Q: What is the target here, and what does the binder look like at the start?
Target, a ChrR-like cupin domain-containing protein from Roseofilum: MSPKDQNHVCIDTNQASWQPGEVSGLQMMPLRCFHTEQVFLMKWEALTHYPHYTHSSSSEVLVLDGVWEDEYGKYPKGTWLRSPVGSSHSPFSQEGCLLYAKTGHLPA
Starting binder, a nanobody numbered sequentially along the chain shown: EVQLVESGGGLVQAGGSLRLSCAASGSLTGVVIIGWYRQAPGKQRVVVASILRDGSLGYSNSVKGRFTISRDNAKNTVYLQMNSLKPEDTAVYYCWLLKKGRPDYWGQGTQVTVSS

The two are predicted to dock like this:
Amino acid sequence: MSPKDQNHVCIDTNQASWQPGEVSGLQMMPLRCFHTEQVFLMKWEALTHYPHYTHSSSSEVLVLDGVWEDEYGKYPKGTWLRSPVGSSHSPFSQEGCLLYAKTGHLPA
Amino acid sequence: EVQLVESGGGLVQAGGSLRLSCAASGSLTGVVIIGWYRQAPGKQRVVVASILRDGSLGYSNSVKGRFTISRDNAKNTVYLQMNSLKPEDTAVYYCWLLKKGRPDYWGQGTQVTVSS
């Protein structure tokens, strides 16, 4: 893993482009992709809901702004979440939110 | 298990009103959100309105001020009152429900057509 992951990366996320996500109301800003690892920002418009899904890889999320929610709780700015492989939820955001996310970075 | 059945759709002239109903059957213990999505021809399904377990209401910007979501717990029914309808409101309207620990539940949809 480490020999091929030697590139220095610096991105000004205030100037980088947003791309449409898989559902209406989601936008994604890819920051890094290496093998299975993906690092990105997610912007959730108010009332955005993602359908129920199961994590196929370990996932970490830091809530940078607003409130991210699911059927288990509310996660305001500053909340850090780790979801193991095989866990499931249907996340949403009533007021909108901004997330920093990493997936596929841990070996299980 | 929950089943959702929508009704009340139809053809209406611009500026008119319709009231949609979503009858829910089965156990509603653990419901977190219930609400309405719509899908116009060739477009993604998008949220219209929602009601959370704590009673808070949400509306998309395109319907705010014109649509009202409400719930009658005695009848296990959720309503969408649609006023001042516009041609862009033409879509199939789906009742939708999120229940803790379960996949999402969707109704079969009811067509709303707004003519100019």

A: The sequence may be only one domain of the target. Everything said here about structure or binding is computed; none of it has been measured, and whether any of these designs really binds is unknown.

Q: Which part of the target does the nanobody cover?

A: A patch built from strands and loops. The strands supply Glu69, Asp70, Gly73 and Lys74. The loops supply Val23, Ser24, Leu47, His49, Tyr50, Pro51, His52, Glu71, Tyr72, Ser90, Phe92 and Gln94. So the patch mixes greasy and aromatic surface with acidic residues, one lysine and two histidines.

In the starting model, the binder's Val32 and Ile33 in CDR1 and Leu98 in CDR3 pack against the target's Phe92. In CDR2, Asp54 forms a salt bridge with Lys74, Ser50 hydrogen-bonds to Gln94, and Leu52 packs on Gln94. In CDR3, Trp96 packs on His49, and Asp104 hydrogen-bonds to Ser90. The framework helps through Tyr37, Gln44, Val46 and Val47. This design is the first parent sequence; a mutant replaces it only if it is predicted to bind better.

Q: The first mutant carries four CDR2 swaps: Leu52Pro, Arg53Lys, Asp54Lys and Gly58His. How do they alter the way the binder is predicted to recognise the target?

A: Predicted recognition worsens, so the parent sequence stays. In the parent, Leu52 packs on the target's Gln94 and Asp54 pairs with Lys74, while Arg53 and Gly58 make only slight contact. The mutant can't be placed reliably, so its new contacts are unknown. Asp54Lys would set a positive charge near the target's lysine, a likely problem, but the four swaps can't be told apart.

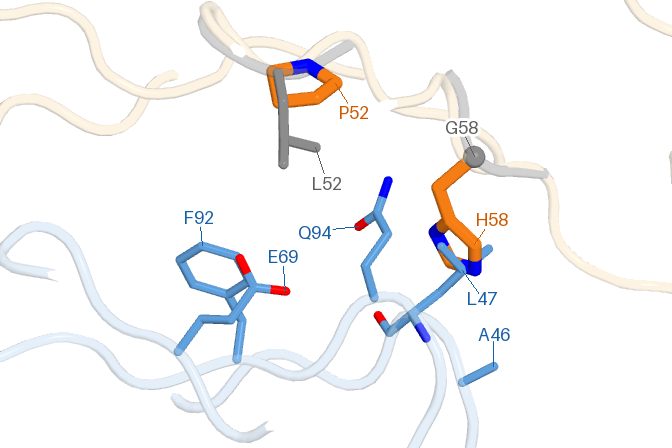
Leu52Pro and Gly58His laid onto the earlier design's pose, near target residues Leu47, Glu69, Phe92 and Gln94; the old side chains are gray, the new ones orange and the target's residues blue. Here and below, any dashes link polar atoms that lie close in one sampled model; the text counts only contacts that most of the models share.

Q: Does Tyr59Phe, also in CDR2, reduce the binder's predicted affinity for the target?

A: Yes, predicted affinity seems to decrease, and the parent sequence is kept. Tyr59 only grazes the target's Leu47, and the swap removes just its hydroxyl group. No dependable pose exists for Phe59, and the parent's contacts show no bond that the hydroxyl was making to the target. They don't explain the loss.

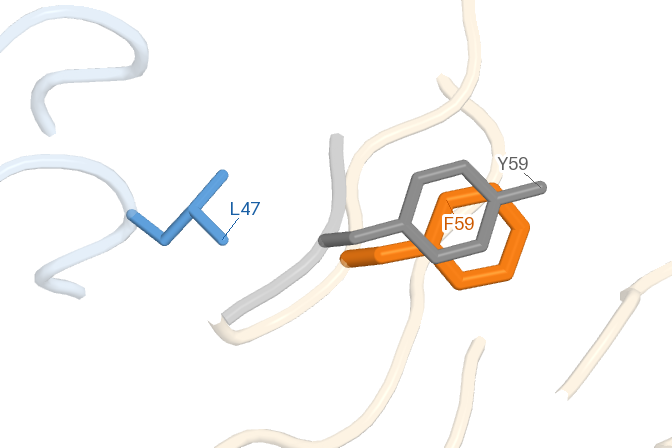
Tyr59Phe beside the target's Leu47.

Q: What does Asp54Glu do to predicted binding?

A: Nothing notable; predicted binding holds about steady, and the parent sequence is unchanged. Asp54 forms a salt bridge with the target's Lys74, and Glu54 forms one too. The likely reason is simple: both side chains are negatively charged, and the slightly longer one still reaches the lysine.

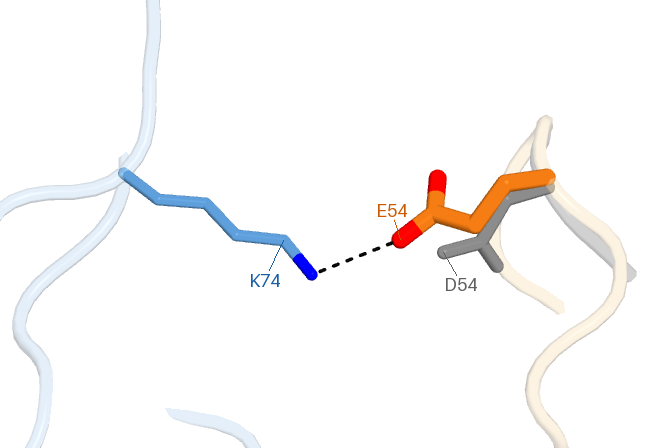
Asp54Glu facing the target's Lys74.

Q: The next mutant combines Asp54Glu and Tyr59Leu in CDR2 with Arg102Thr and Asp104Glu in CDR3. True or false: relative to the parent sequence, it would favor binding to the target?

A: True, by prediction, and this mutant becomes the new parent sequence. Glu54 keeps the salt bridge to Lys74, and Leu59 still only grazes Leu47. Thr102 lightly touches His52 and Glu71, where Arg102 touched His52 alone. The clearest change is at 104: Asp104 hydrogen-bonded to Ser90, whereas Glu104 packs on Pro51 and His52 and its side chain hydrogen-bonds to the backbone of His52.

Elsewhere, Leu52 now also packs on Phe92, while Gln44 loses its hydrogen bond to the backbone of Ser24 and Lys100 no longer packs on Glu71. The longer acid at 104 may help by reaching more of the loop, but the swaps came together, so none can claim the gain.

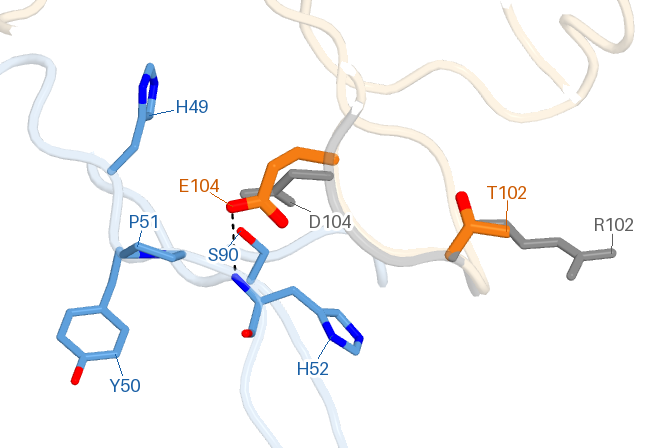
Asp104Glu and Arg102Thr near target residues His49, Tyr50, Pro51, His52 and Ser90.

Q: Would Leu98Val, in CDR3, likely compromise the binder's predicted hold on the target?

A: Yes, the prediction is a weaker hold, and the parent sequence stays. Leu98 packs on the target's Glu71, Ser90 and Phe92. Val98 keeps the first two but loses Phe92. Valine is just as greasy but smaller, so it probably falls short of the aromatic ring.

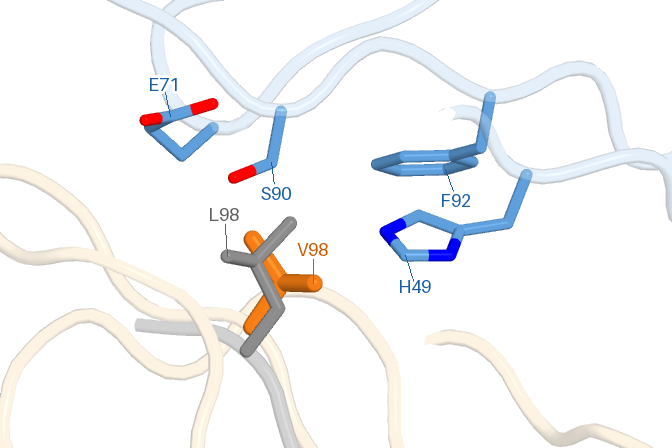
Leu98Val near target residues His49, Glu71, Ser90 and Phe92.

Q: How does Val32Asn, in CDR1, alter predicted recognition of the target?

A: Predicted recognition worsens by a large margin, so the parent sequence is retained. Val32 packs on Glu71 and Phe92. The model gives no trustworthy placement for Asn32, so its contacts can't be compared. Asparagine is close to valine in size but polar, which suggests that this spot beside Phe92 needs a greasy side chain.

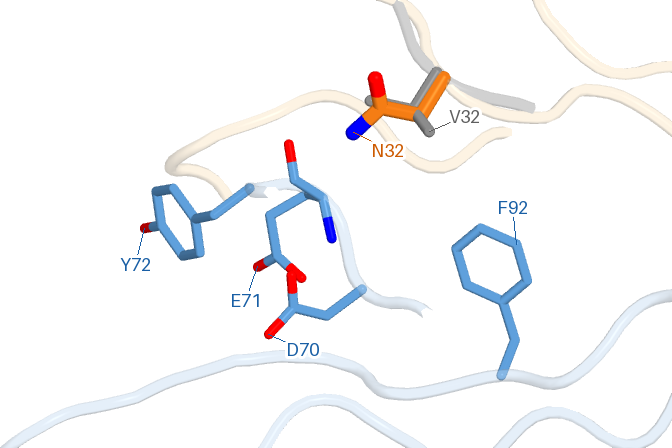
Val32Asn laid onto the earlier design's pose, near target residues Asp70, Glu71, Tyr72 and Phe92.

Q: Does Leu98Arg reduce the binder's predicted affinity for the target?

A: Yes, predicted affinity seems to drop sharply, and the parent sequence stands. Leu98 rests against Glu71, Ser90 and Phe92. An arginine might have been expected to pair with the acidic Glu71, but the mutant has no reliable pose to show such a pairing. A long, charged side chain probably suits the greasy contact with Phe92 poorly.

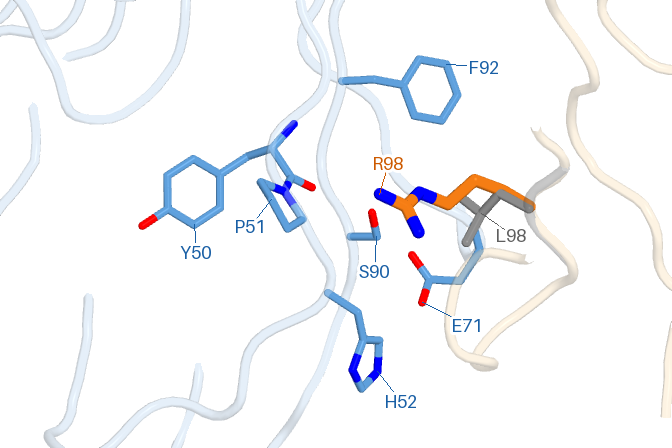
Leu98Arg laid onto the earlier design's pose, near target residues Tyr50, Pro51, His52, Glu71, Ser90 and Phe92.

Q: What does the combination of Ser50His and Leu57Phe in CDR2 with Leu98Lys and Gly101Ile in CDR3 do to predicted binding?

A: It weakens predicted binding greatly, leaving the parent sequence in place. Ser50 hydrogen-bonds to Gln94, Leu57 brushes the same residue, Leu98 packs around Phe92, and Gly101 lightly touches Glu71 and Tyr72. None of the replacements can be positioned with confidence. Lysine at 98 again puts a charge where leucine makes greasy contact, a plausible contributor, though the blame can't be divided among the four.

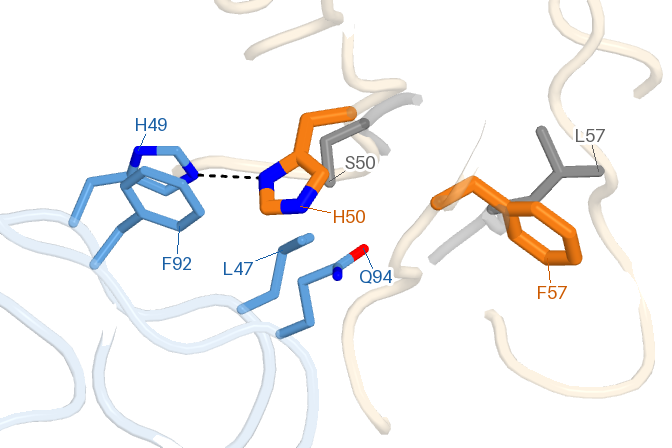
Ser50His and Leu57Phe near target residues Leu47, His49, Phe92 and Gln94.

Q: Now Ser50Asn and Gly58Ser in CDR2, with Gly101Ile and Glu104Asp in CDR3. True or false: relative to the parent sequence, this mutant would favor binding to the target?

A: False; it is predicted to disfavor binding strongly, and the parent sequence remains. Ser50 bonds to Gln94 and Glu104 holds Pro51 and His52, while the two glycines make only light contact. The modelled pose is too uncertain to show what replaces these contacts. Glu104Asp shortens the acid, and Gly101Ile adds bulk; either could matter, but nothing here separates them.

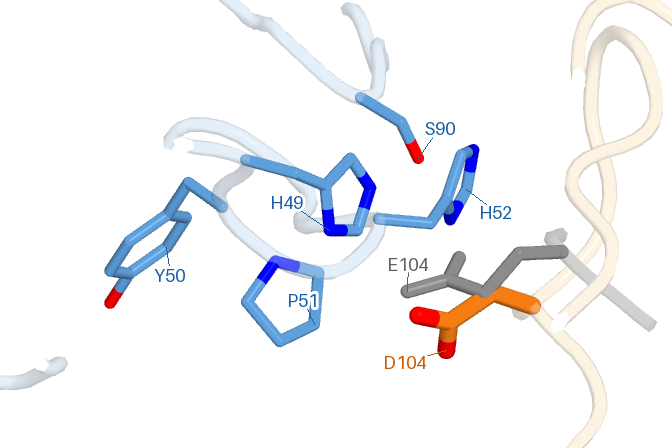
Glu104Asp near target residues His49, Tyr50, Pro51, His52 and Ser90.

Q: Would Val32Asn in CDR1, together with Leu98Glu, Lys99Tyr and Glu104Trp in CDR3, likely compromise the predicted hold on the target?

A: Yes, severely, according to the prediction, so the parent sequence is not replaced. Val32 and Leu98 both pack on Glu71 and Phe92, Lys99 grazes Glu71, and Glu104 holds the loop at Pro51 and His52. The mutant's own contacts are unresolved. Val32Asn is predicted to be very harmful alone, and Leu98Glu would bring a negative charge towards Glu71; the shares of the other swaps stay unknown.

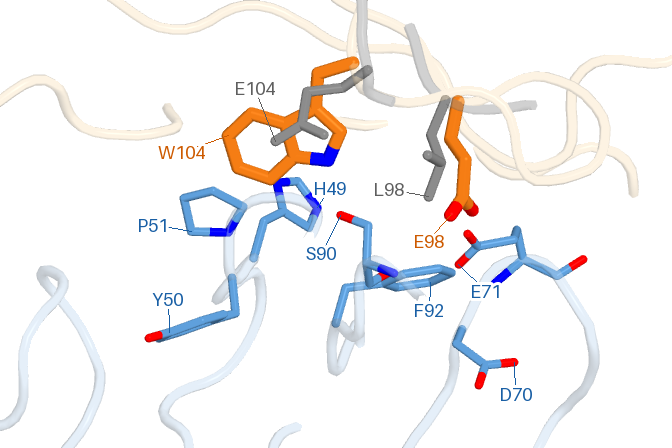
Glu104Trp and Leu98Glu laid onto the earlier design's pose, near target residues His49, Pro51, Glu71, Ser90 and Phe92.

Q: How do Gly30Asp in CDR1, Glu54Asp and Leu59Tyr in CDR2, and Glu104Gln in CDR3 together alter predicted recognition?

A: Predicted recognition becomes far worse, and the parent sequence is kept. Gly30 has no steady contact with the target, Glu54 pairs with Lys74, Leu59 skims Leu47, and Glu104 grips Pro51 and His52. The mutant's pose is not dependable. Glu104Gln removes a negative charge while nearly keeping the size, so charge at 104 may matter, but three other swaps cloud that reading.

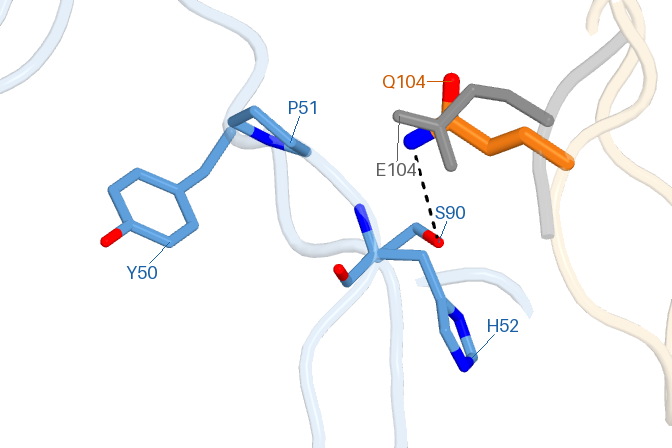
Glu104Gln near target residues Tyr50, Pro51, His52 and Ser90.

Q: Does a mutant with Ser50Asp, Leu52Ile and Gly58Phe in CDR2, plus Lys99Arg in CDR3, have reduced predicted affinity for the target?

A: Yes, predicted affinity seems to fall greatly, so the parent sequence carries on. Ser50 hydrogen-bonds to Gln94, Leu52 packs on Phe92 and Gln94, and Gly58 and Lys99 touch the target only lightly. The model leaves the replacements without a firm position. Phenylalanine is far bulkier than the glycine at 58 and could crowd the interface, but the contacts can't single out a cause.

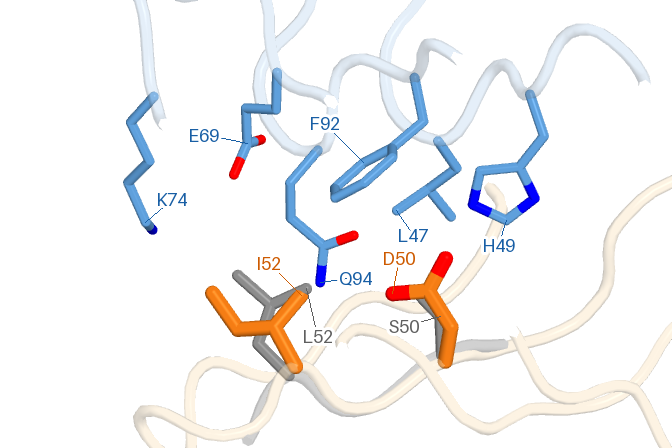
Leu52Ile and Ser50Asp laid onto the earlier design's pose, near target residues Leu47, Glu69, Lys74, Phe92 and Gln94.

Q: What do Val32Thr in CDR1 and Ser50Glu, Ser56Tyr and Leu59Ile in CDR2 do to predicted binding?

A: Together they weaken predicted binding by a wide margin, and the parent sequence holds its place. Val32 packs on Glu71 and Phe92, Ser50 bonds to Gln94, Ser56 brushes Gln94, and Leu59 grazes Leu47. The new contacts can't be read with any certainty. Val32Thr swaps a greasy side chain for a more polar one of similar size, which may hurt beside Phe92, but its share can't be isolated.

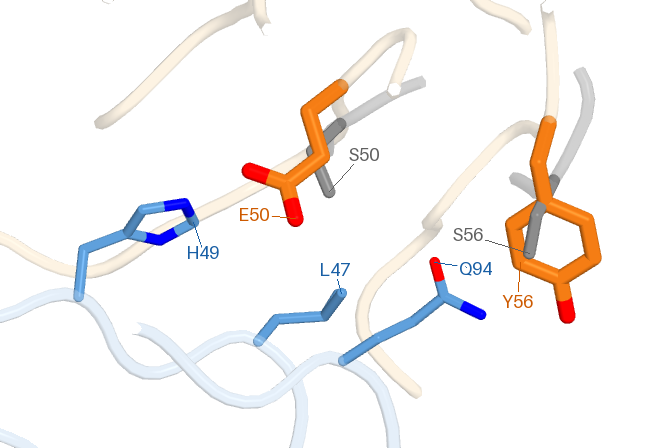
Ser50Glu and Ser56Tyr near target residues Leu47, His49 and Gln94.

Q: Next is a single CDR2 swap, Leu52Phe. True or false: relative to the parent sequence, it would favor binding to the target?

A: True, by prediction, and by a large margin; this mutant becomes the parent sequence. Leu52 packs on Phe92 and Gln94. Phe52 keeps both and adds Leu47, probably because its larger, aromatic side chain covers more greasy surface.

The surroundings shift too. Arg53 gains a hydrogen bond to the backbone of Glu71, and Gln44 packs on Ser24. Against that, Ser50 loses its hydrogen bond to Gln94, Leu98 no longer packs on Glu71, and Glu54 comes close to the like-charged Glu69.

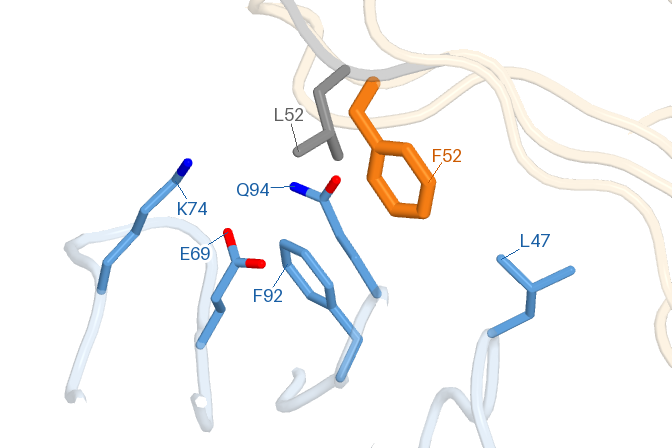
Leu52Phe near target residues Leu47, Glu69, Lys74, Phe92 and Gln94.

Q: Would Leu98Tyr likely compromise the binder's predicted hold on the target?

A: Yes, a much weaker hold is predicted, and the parent sequence stays. Leu98 now packs on Ser90 and Phe92. Tyr98 has no well-defined position in the model. An aromatic partner for Phe92 might sound attractive, but tyrosine is larger than leucine and carries a polar hydroxyl, and this site probably has little room for either.

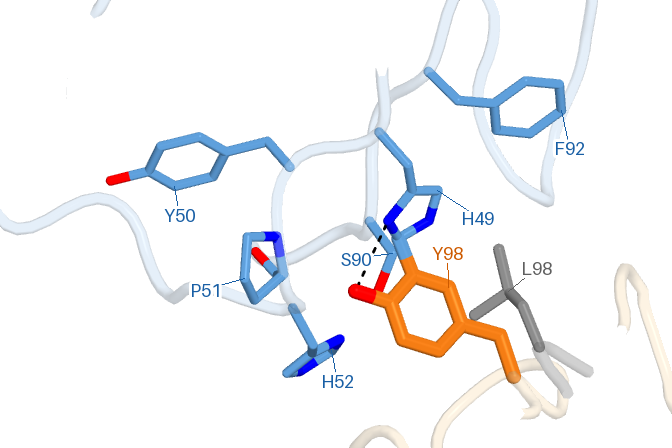
Leu98Tyr near target residues His49, Tyr50, Pro51, His52, Ser90 and Phe92.

Q: How do Ser56Pro and Leu59Arg in CDR2, with Pro103Phe and Glu104Arg in CDR3, alter predicted recognition?

A: Predicted recognition is far worse, so the parent sequence is unchanged. In this parent, Ser56 hydrogen-bonds to Gln94, Leu59 skims Leu47 and Pro103 packs on His52. Glu104 hydrogen-bonds to His49, Ser90 and the backbone of His52, and packs on His49, Pro51 and His52. The mutant's arrangement is unclear. Glu104Arg reverses the charge at a well-connected position, a likely source of trouble, though not one that can be separated from the rest.

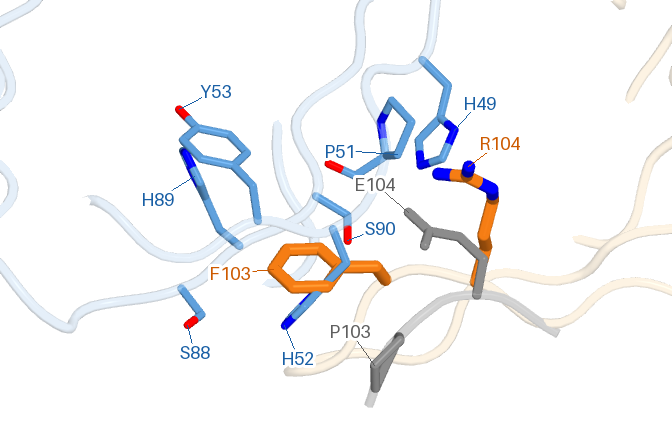
Glu104Arg and Pro103Phe laid onto the earlier design's pose, near target residues His49, Pro51, His52 and Ser90.

Q: Does Arg53Leu, in CDR2, reduce the binder's predicted affinity for the target?

A: Yes, predicted affinity seems to decrease, and the parent sequence is retained. The side chain of Arg53 hydrogen-bonds to the backbone of Glu71; Leu53 makes no steady contact with the target. Leucine's side chain can't form hydrogen bonds, which probably accounts for the loss. The mutant also relieves the closeness of Glu54 to Glu69, but that doesn't rescue it.

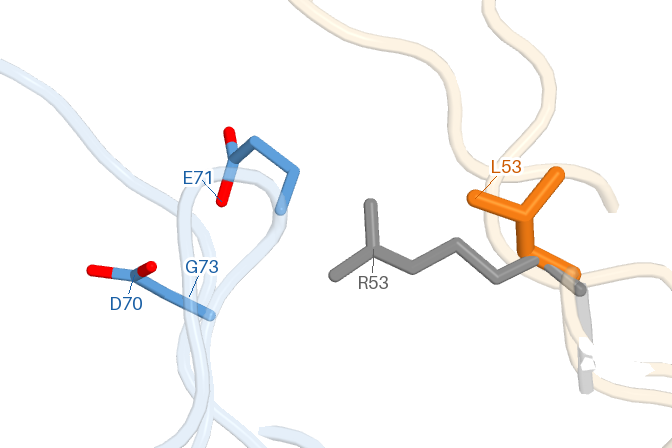
Arg53Leu near target residues Asp70, Glu71 and Gly73.

Q: What does Trp96Arg, in CDR3, do to predicted binding?

A: It weakens predicted binding severely, so the parent sequence stands. Trp96 packs on the target's His49. Arg96 can't be placed with confidence. The swap gives up a broad aromatic surface for a flexible, charged chain, which is probably a poor substitute against the histidine.

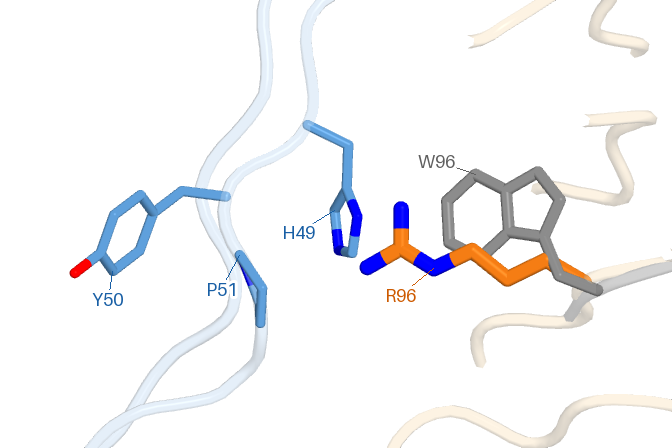
Trp96Arg laid onto the earlier design's pose, near target residues His49, Tyr50 and Pro51.

Q: Which design comes out best overall, and how does it differ from the start?

A: The parent sequence that gained Leu52Phe. It differs from the start by Leu52Phe, Asp54Glu, Tyr59Leu, Arg102Thr and Asp104Glu, and is predicted to bind far better, though its modelled interface is only moderately certain.
Best design: EVQLVESGGGLVQAGGSLRLSCAASGSLTGVVIIGWYRQAPGKQRVVVASIFREGSLGLSNSVKGRFTISRDNAKNTVYLQMNSLKPEDTAVYYCWLLKKGTPEYWGQGTQVTVSS

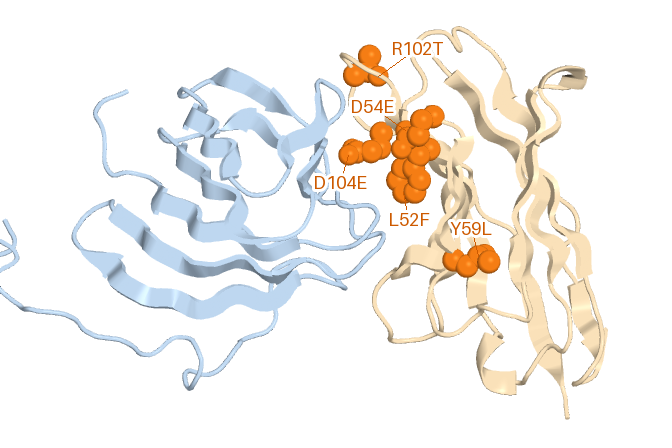
The whole final complex, with the target in pale blue, the binder in pale orange and the side chains that differ from the start as orange spheres.

Q: What does this target want from a binder?

A: The predictions favor a greasy core around the target's Phe92. Position 52 does best with a large aromatic, Phe, which also reaches Leu47. Position 32 favors Val; polar Asn is predicted to be very costly there. Position 98 favors Leu itself: Val is too small to keep the Phe92 contact, while Arg and Tyr fare much worse.

Around that core, each position has its own need. Position 54 wants an acid for Lys74, and Asp or Glu serves about equally in the one direct comparison. Position 53 favors Arg, which bonds to the backbone of Glu71, over Leu. Position 96 favors Trp against His49, and Arg is a poor replacement. At 104, Glu makes many contacts with the loop of His49, Pro51 and His52. Every departure from it is predicted to be far worse, but always alongside other swaps, so that preference is likely rather than proven.

Some positions stay open. Changes at Ser50 always accompany poor predictions, yet never alone, and the best design lacks the Ser50 bond to Gln94. At 59, Phe does worse than Tyr, while Leu appears in a better combination, with no clear reason in the contacts. What the predictions advise against most clearly is putting polar or charged side chains beside Phe92, or giving up the Trp96 contact with His49.